Nanobody variants against a bacterial tRNA-specific adenosine deaminase

The target was a bacterial tRNA-specific adenosine deaminase, an enzyme that converts adenosine to inosine in tRNA. The site comprised its N-terminal loop, the helix that follows, a nearby strand and part of another helix.

Target sequence: MDQPLPTHEDWMQMAIALAEEAGNVGEIPVGAVVVNAMGEVLATGQNRKQRDQNPIAHAEMLAIQTACRRLGHWRLNECTLYVTLEPCPMCTGAIIQARLGLLVYGTPDPKTGTIDSVFDLAASAASNHHLQSLGGVCQEQCREQLQDWFAQHRARKKQQSLVS

Starting nanobody: QLQLVESGGGLVQAGGSLRLSCTASGFVYYMGWFRQGPGKEREFVASIMWYRGSTYYADSVKGRFTISRDNAKNTLYLQMNSLKSEDTAVYYCATSDLRTGVYNFRMDFDYWGKGTRVTVSS

A model of the two together, with the target as the first chain:
């Protein structure tokens, strides 16, 4: 058994596929996967804010909740969370509270990202967990996925206005 | 509901080659091939991480079998070379939608094809 476990890029590609599913049904395309040290997928998540009319139904939140439920406890310290977009303050707080061992994200979020963009919430005085993180995995693909979705959304709204 | 349709099985002489195909009707995240020989339990053959294409093989087939896919056709392949009599089995393709539990990409599959028979004669 000398074949390695899946790479960060392999897991991010799963998150990208989950994001694409969300985008196809009108959600901002963000996807997430929680993986344990054995290379097993504990949980997945995708953005469901619109579908569920729930402002906290972000991909990370759903994946963390499901992973904890399946493990029967709240600590995810031996787990890695993959997410296509840098977490916002809410999701960063949840990541800290879950004691995630490693956060891997795709594209930065310059407007609301709190790992490496707006500020480092995990390194702040409000954090009681030393979060390890790695950004930029499949970054261009993750960024283009969001940019393409927003362009299509704008184009669809413009076309509907022209018909009226 | 996800459906898997296999083809390509048949009778082949030892040392020969055969190519199996499996078409999936929906989104896939990883896929695999398994086989069940006469009087044996179903065993893992190979798997592939769908989008990036990373591949994994059982030791018994490494170097002889190649798993691949065509994303545009949503089709999984297994190229089987240097076939041996012990490769005689029903071959199944499999996948998962990742919705109902913890998933090991080599062991945990929710959806299975009906199988295609491969017989290797000596």
């Amino acid at each position: 058994m000398d074949q390695p476990l899946p790479t960060h890029e392999d897991w991010m590609q799963m998150a990208i596929a989950l994001a694409e599913e969300a985008g196809n049904v009108g959600e901002i395309p963000v996807g997430a996967v929680v993986v344990n040290a054995m290379g097993e997928v504990l949980a997945t998540g995708q953005n469901r804010k619109q579908r569920d009319q729930n402002p906290i139904a972000h991909a990370e939140m759903l994946a963390i909740q499901t992973a904890c439920r399946r493990l029967g406890h709240w600590r995810l310290n031996e787990c890695t969370l993959y997410v296509t977009l840098e977490p916002c303050p809410m999701c960063t707080g949840a990541i800290i509270q879950a004691r995630l061992g490693l956060l891997v994200y795709g594209t930065p979020d310059p407007k609301t990202g709190t790992i490496d963009s707006v500020f480092d919430l995990a390194a702040s005085a409000a954090s009681n967990h030393h979060l390890q993180s790695l950004g930029g995995v499949c970054q261009e693909q993750c960024r283009e996925q969001l940019q393409d979705w927003f362009a299509q959304h704008r184009a669809r709204k413009k076309q509907q206005s022209l018909v009226s | 509901q996800l459906q898997l349709v296999e083809s390509g099985g048949g009778l082949v002489q030892a040392g020969g080659s055969l190519r199996l195909s499996c078409t999936a009707s929906g989104f896939v995240y990883y896929m695999g091939w398994f086989r069940q020989g006469p009087g044996k339990e179903r065993e893992f053959v190979a798997s592939i991480m769908w989008y990036r294409g990373s591949t994994y093989y059982a030791d018994s087939v490494k170097g002889r079998f190649t798993i691949s896919r065509d994303n545009a056709k949503n089709t999984l392949y297994l190229q089987m070379n240097s076939l041996k009599s012990e490769d005689t089995a029903v071959y199944y393709c499999a996948t998962s939608d990742l919705r109902t539990g913890v998933y090991n990409f080599r062991m945990d599959f929710d959806y299975w094809g009906k199988g295609t028979r491969v017989t290797v004669s000596s």

All structures and effects on binding described here came from computational prediction, and none from laboratory measurement. Residues are numbered sequentially along each chain, not by an antibody scheme. Each candidate was made from the current lead, initially the starting nanobody, and compared with it.

1. Mutating Y to P at position 29 and M to L at position 49 brought a large predicted loss in complex formation. In the lead, Y29 of the first binding loop (CDR1) lay against target M14, A17 and L18 and hydrogen-bonded to E21, while M49 of CDR2 covered target P6, D10 and W11. The candidate could not be placed reliably. Proline may have distorted CDR1, but neither mutation was tested alone.

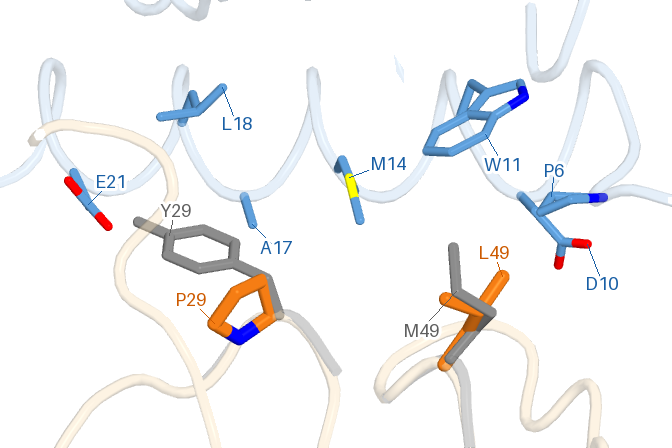
Y to P at position 29 and M to L at position 49, overlaid on the earlier pose, with old side chains gray, new ones orange and target residues, including W11, M14 and E21, blue. The close-ups each come from a single predicted structure, whose polar contacts are dashed; the text goes by what most predictions agree on, which may be fewer bonds.

2. The candidate with S to A at position 54 and Y to T at position 56 lost heavily to the current lead on predicted affinity. S54 in CDR2 had hydrogen-bonded to target D10, and Y56, just past the loop, had rested against target Q3. No dependable pose emerged. Alanine lacks a hydroxyl and threonine offers less surface than tyrosine, so either could have contributed.

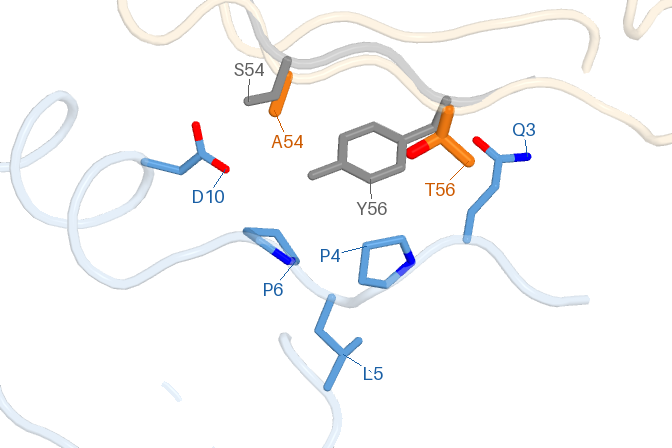
S to A at position 54 and Y to T at position 56, overlaid on the earlier pose near target Q3, P6 and D10.

3. With M to R at position 49 and R to K at position 52 in place, predicted binding fell sharply. Binder M49 had met target P6, D10 and W11, and binder R52 had lain along target E9 and D10. The new geometry was uncertain. Burying a charge against proline and tryptophan rings was a plausible cost, although the lysine's share could not be separated.

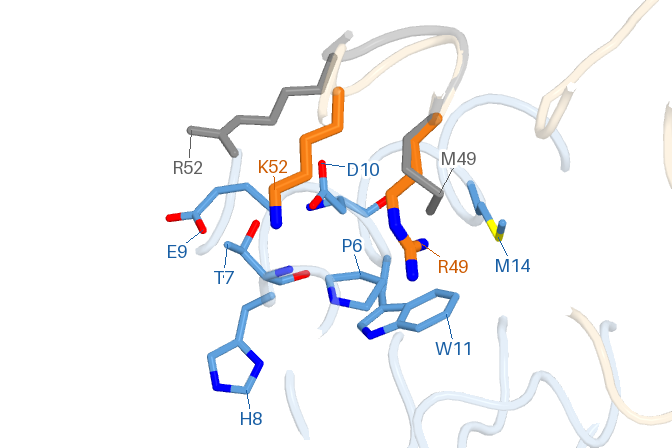
M to R at position 49 and R to K at position 52, overlaid on the earlier pose near target P6, E9, D10 and W11.

4. Y to R at position 56 was predicted to strongly disfavor complex formation. The tyrosine had packed against target Q3, and the arginine variant found no convincing placement. This single mutation suggested that a flat, neutral ring supported the target's N-terminal loop better than a flexible, charged chain.

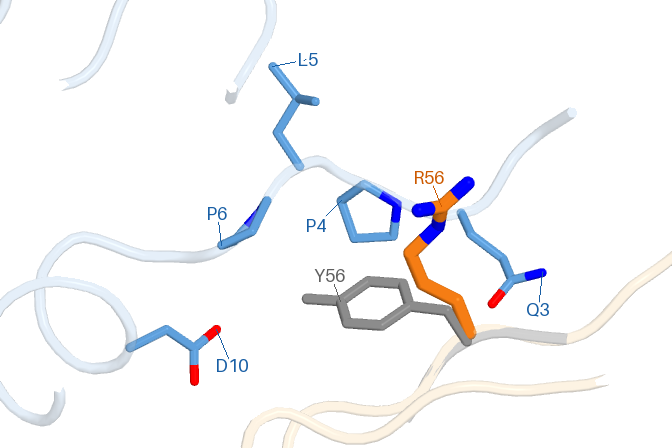
Y to R at position 56, overlaid on the earlier pose near target Q3, P4 and L5.

5. After mutation of Y to F at position 29, modelled binding was worse. Phenylalanine retained the ring that had contacted target M14, A17 and L18, but lacked the hydroxyl that had reached E21. Without a trustworthy pose, it was unclear whether that bond or the seating of the ring accounted for the loss.

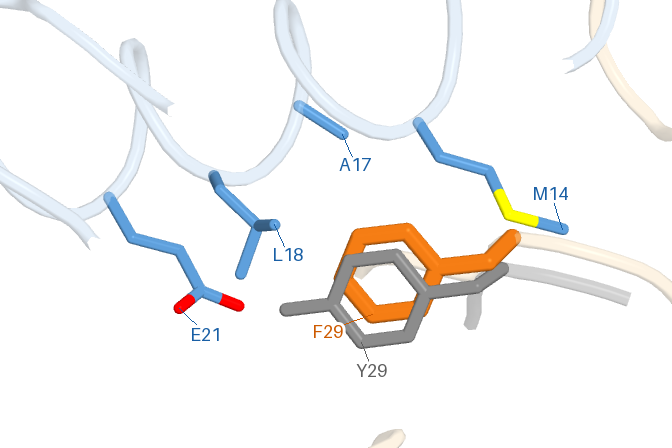
Y to F at position 29, with target M14, A17, L18 and E21.

6. For G to D at position 101, the computed consequence was a large loss in binding. G101, in CDR3, had hydrogen-bonded through its backbone to target R70, whereas the variant had no well-defined pose. Aspartate might be expected to attract arginine, but this position probably depended on glycine's small size or backbone freedom.

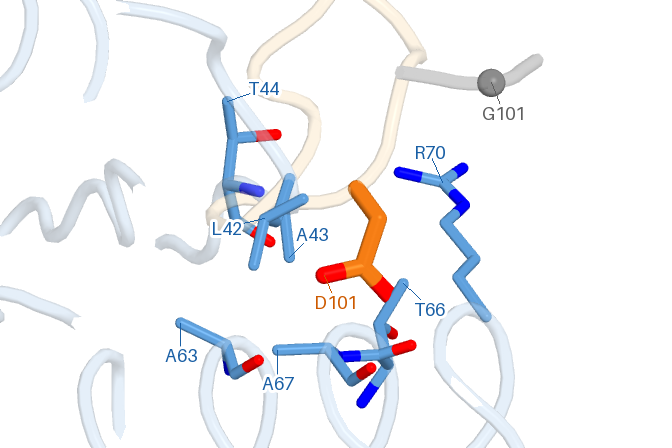
G to D at position 101, overlaid on the earlier pose near target L42, T44, A67 and R70.

7. The variant with F to H at position 27 and Y to H at position 103 trailed the current lead in predicted affinity. F27 in CDR1 had contacted target E21, and Y103 in CDR3 had paired backbone to backbone with target V41. The new contacts could not be determined. Histidine can make the same backbone bond, so its smaller, more polar ring was the likelier problem at one or both positions.

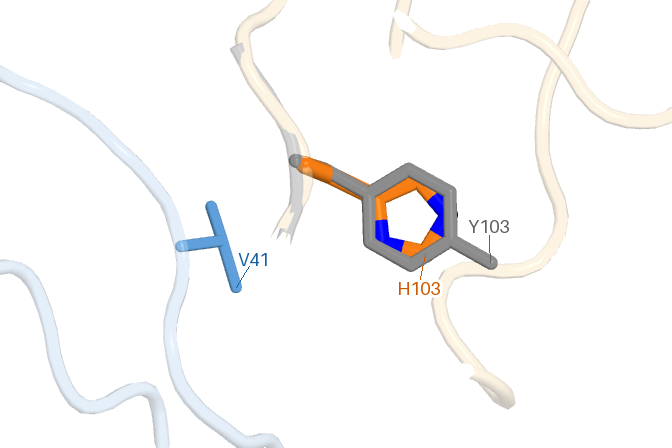
Y to H at position 103, with target V41.

8. With R to S at position 52, predicted binding rose greatly. The arginine had only packed against target E9 and D10, whereas serine hydrogen-bonded to D10 and fitted against D10 and Q13. A short hydroxyl side chain apparently suited this acidic patch better than a long positive one. Elsewhere, binder F27 gained contact with target A17 and L18, and the binder's L98 backbone bonded to target R70, although binder Y29 lost its bond to target E21. This candidate became the current lead.

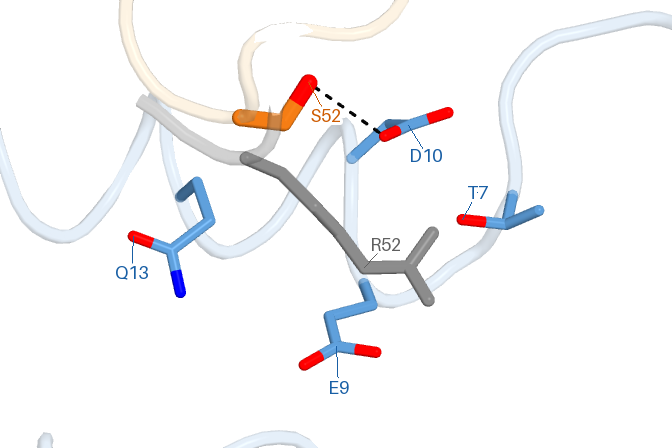
R to S at position 52, with target E9, D10 and Q13.

9. S to R at position 54 was predicted to leave complex formation essentially unaffected. The serine's hydrogen bond to target D10 gave way to packing and a salt bridge with the same residue. The cost of desolvating and ordering arginine may have offset the attraction. The mutation was not retained.

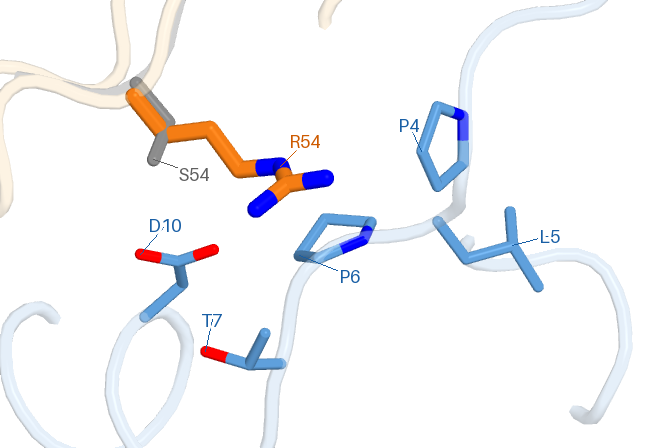
S to R at position 54, with target P4, P6 and D10.

10. With Y to I at position 51 and R to T at position 106, modelled binding was far worse. Y51 in CDR2 had spanned target Q13 and A17, but isoleucine reached only Q13. R106 in CDR3 had contacted target M1 and hydrogen-bonded to the backbone of target P4, while threonine merely grazed M1. Both shorter side chains gave up contacts, and either could explain the decline.

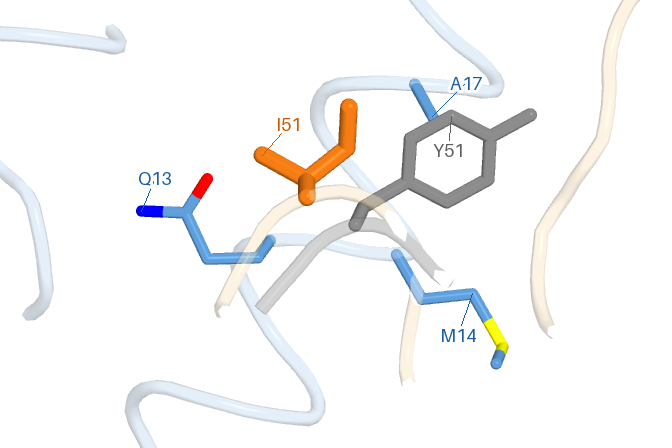
Y to I at position 51, with target Q13, M14 and A17.

11. M to L at position 49 together with S to R at position 54 made no clear difference to predicted binding. Leucine kept contact with target P6 and D10 but not W11, and arginine again formed a salt bridge with D10. Another nonpolar residue thus seemed tolerable at position 49 in this setting, making proline the likelier cause of the loss in candidate 1. The lead was unchanged.

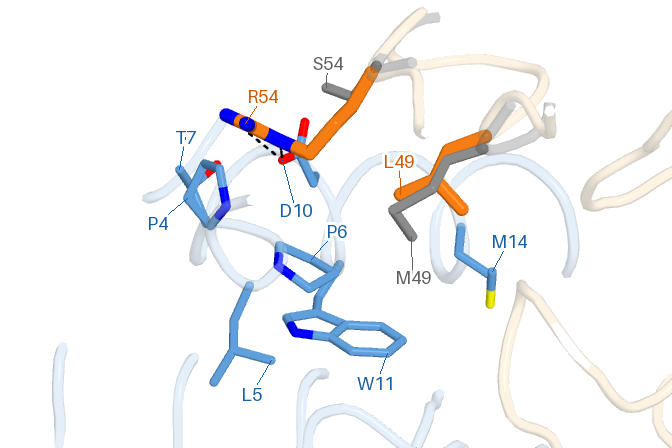
M to L at position 49 and S to R at position 54, with target P6, D10 and W11.

12. The candidate combining F to W at position 27, Y to H at position 56 and N to L at position 104 fell far behind the current lead on predicted affinity. Binder F27 had sat against target A17, L18 and E21, and binder Y56 against target Q3, while N104 in CDR3 had only brushed target E40. No reliable complex was obtained. Tryptophan may have crowded the helix, or histidine replaced tyrosine poorly, but the cause remained unresolved.

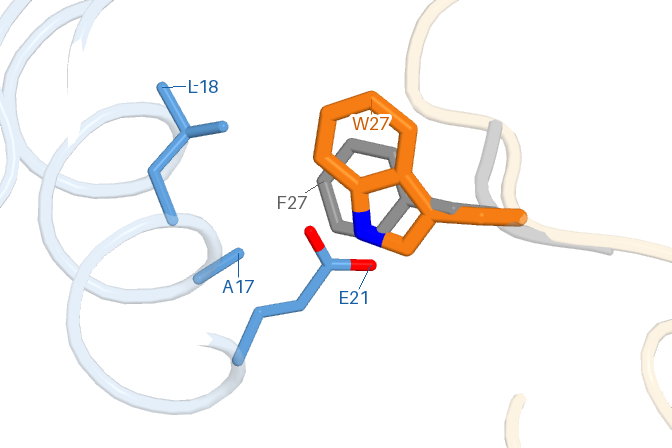
F to W at position 27, overlaid on the earlier pose near target A17, L18 and E21.

13. With Y to L at position 29 and S to Y at position 54 in place, predicted binding rose. Leucine preserved the lead's nonpolar contacts with target M14 and L18, giving up one with T44. The new tyrosine traded serine's hydrogen bond to target D10 for one to the backbone of target P4, and lay across L5, P6 and D10. A backbone bond to target Q3 also shifted from binder Y57 to T55. Broader coverage of the N-terminal loop was a plausible explanation, though neither mutation was isolated. Both were carried forward.

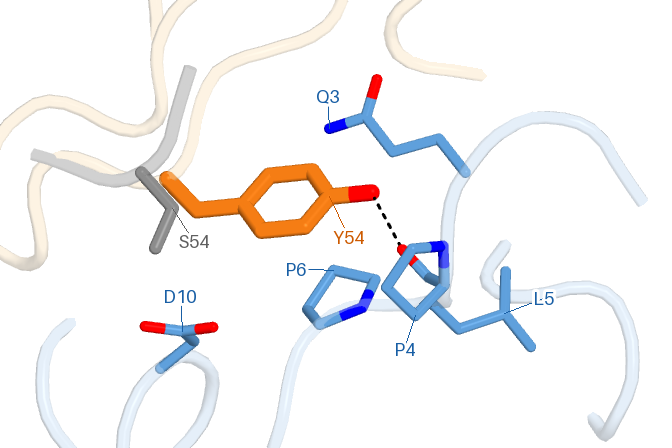
S to Y at position 54, with target P4, L5, P6 and D10.

14. T to G at position 100, V to I at position 102 and M to Y at position 107 were together predicted to favor complex formation. All lay in CDR3. Isoleucine kept valine's contacts with target E40 and L42 and extended to R70. Position 100 only skimmed target R70 before and after, and position 107 had no consistent target partner in either form. The added packing may have helped, as may a change in loop shape. All three passed into the current lead.

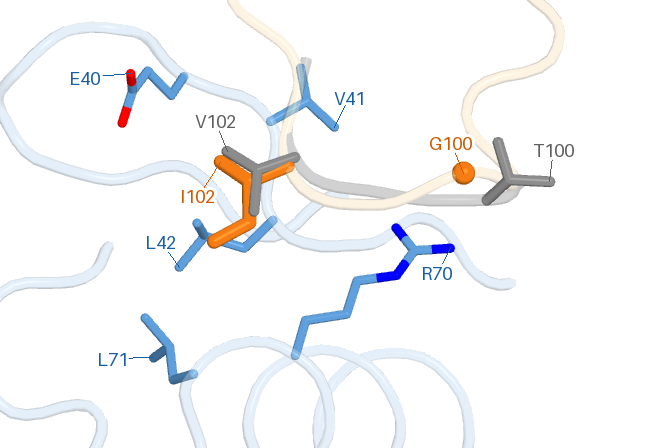
T to G at position 100 and V to I at position 102, with target E40, L42 and R70.

15. After mutation of F to Y at position 105, modelled binding was worse. This CDR3 ring still met target P6 and W11 and now also touched G39, so the contacts did not explain the loss. One possibility was that the added hydroxyl was partly buried without a hydrogen-bond partner. Phenylalanine was retained.

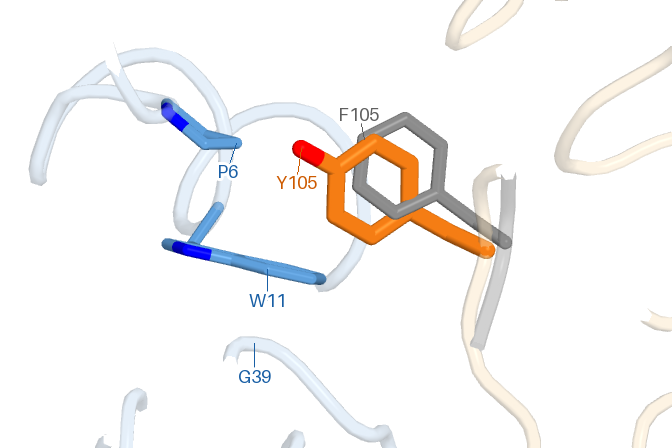
F to Y at position 105, with target P6, W11 and G39.

16. F to L at position 27, T to F at position 55 and I to L at position 102 produced a large predicted loss in complex formation. Binder L27 kept contact with target E21 but lost A17 and L18, and binder L102 kept target L42 but lost E40 and R70. F55 in CDR2 preserved the backbone bond to target Q3 and added packing there. Reduced coverage by the leucines probably outweighed that addition, and the lead stood.

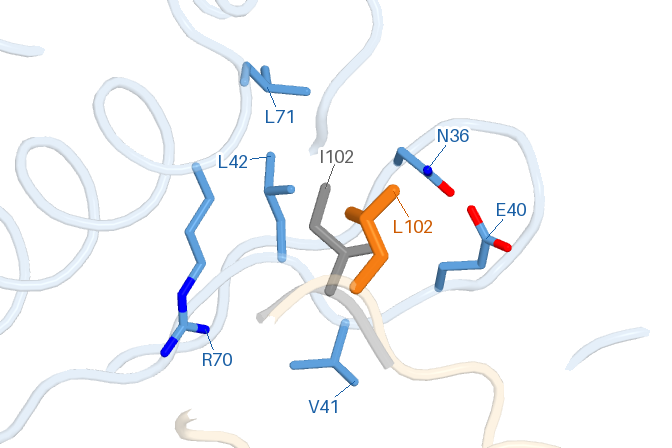
I to L at position 102, with target E40, L42 and R70.

The best design overall was candidate 14, predicted to bind far better than the starting nanobody. It differed from the start in carrying L29, S52, Y54, G100, I102 and Y107.

Final sequence: QLQLVESGGGLVQAGGSLRLSCTASGFVLYMGWFRQGPGKEREFVASIMWYSGYTYYADSVKGRFTISRDNAKNTLYLQMNSLKSEDTAVYYCATSDLRGGIYNFRYDFDYWGKGTRVTVSS

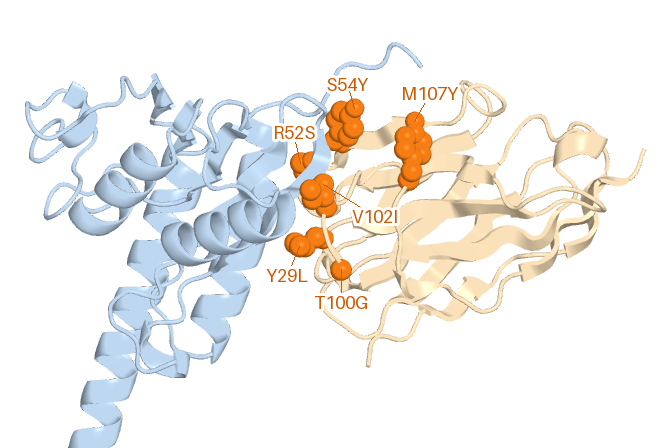
The final complex, with the target pale blue, the binder pale orange and side chains that differ from the start as orange spheres.

Along the target's first helix, the predictions favored nonpolar or aromatic packing from binder F27, L29 and Y51, with a small hydrogen-bonding residue at position 52 facing target D10. That serine was the only gain traced to a single mutation. Around the target's N-terminal loop and W11, they favored tyrosines at binder positions 54 and 56, a nonpolar chain at 49 and phenylalanine at 105. At the target's strand and R70, they favored isoleucine at binder position 102, alongside backbone hydrogen bonds from binder L98, R99, G101 and Y103.

The predictions argued against phenylalanine at binder position 29, arginine at 52 or 56, aspartate at 101 and tyrosine at 105. Less certainly, because the mutations came in combination, they disfavored proline at 29, a charge at 49, leucine at 102, replacement of F27 and shorter side chains at 51 or 106. Overall, they rewarded close fit and hydrogen bonding more than the pairing of opposite charges.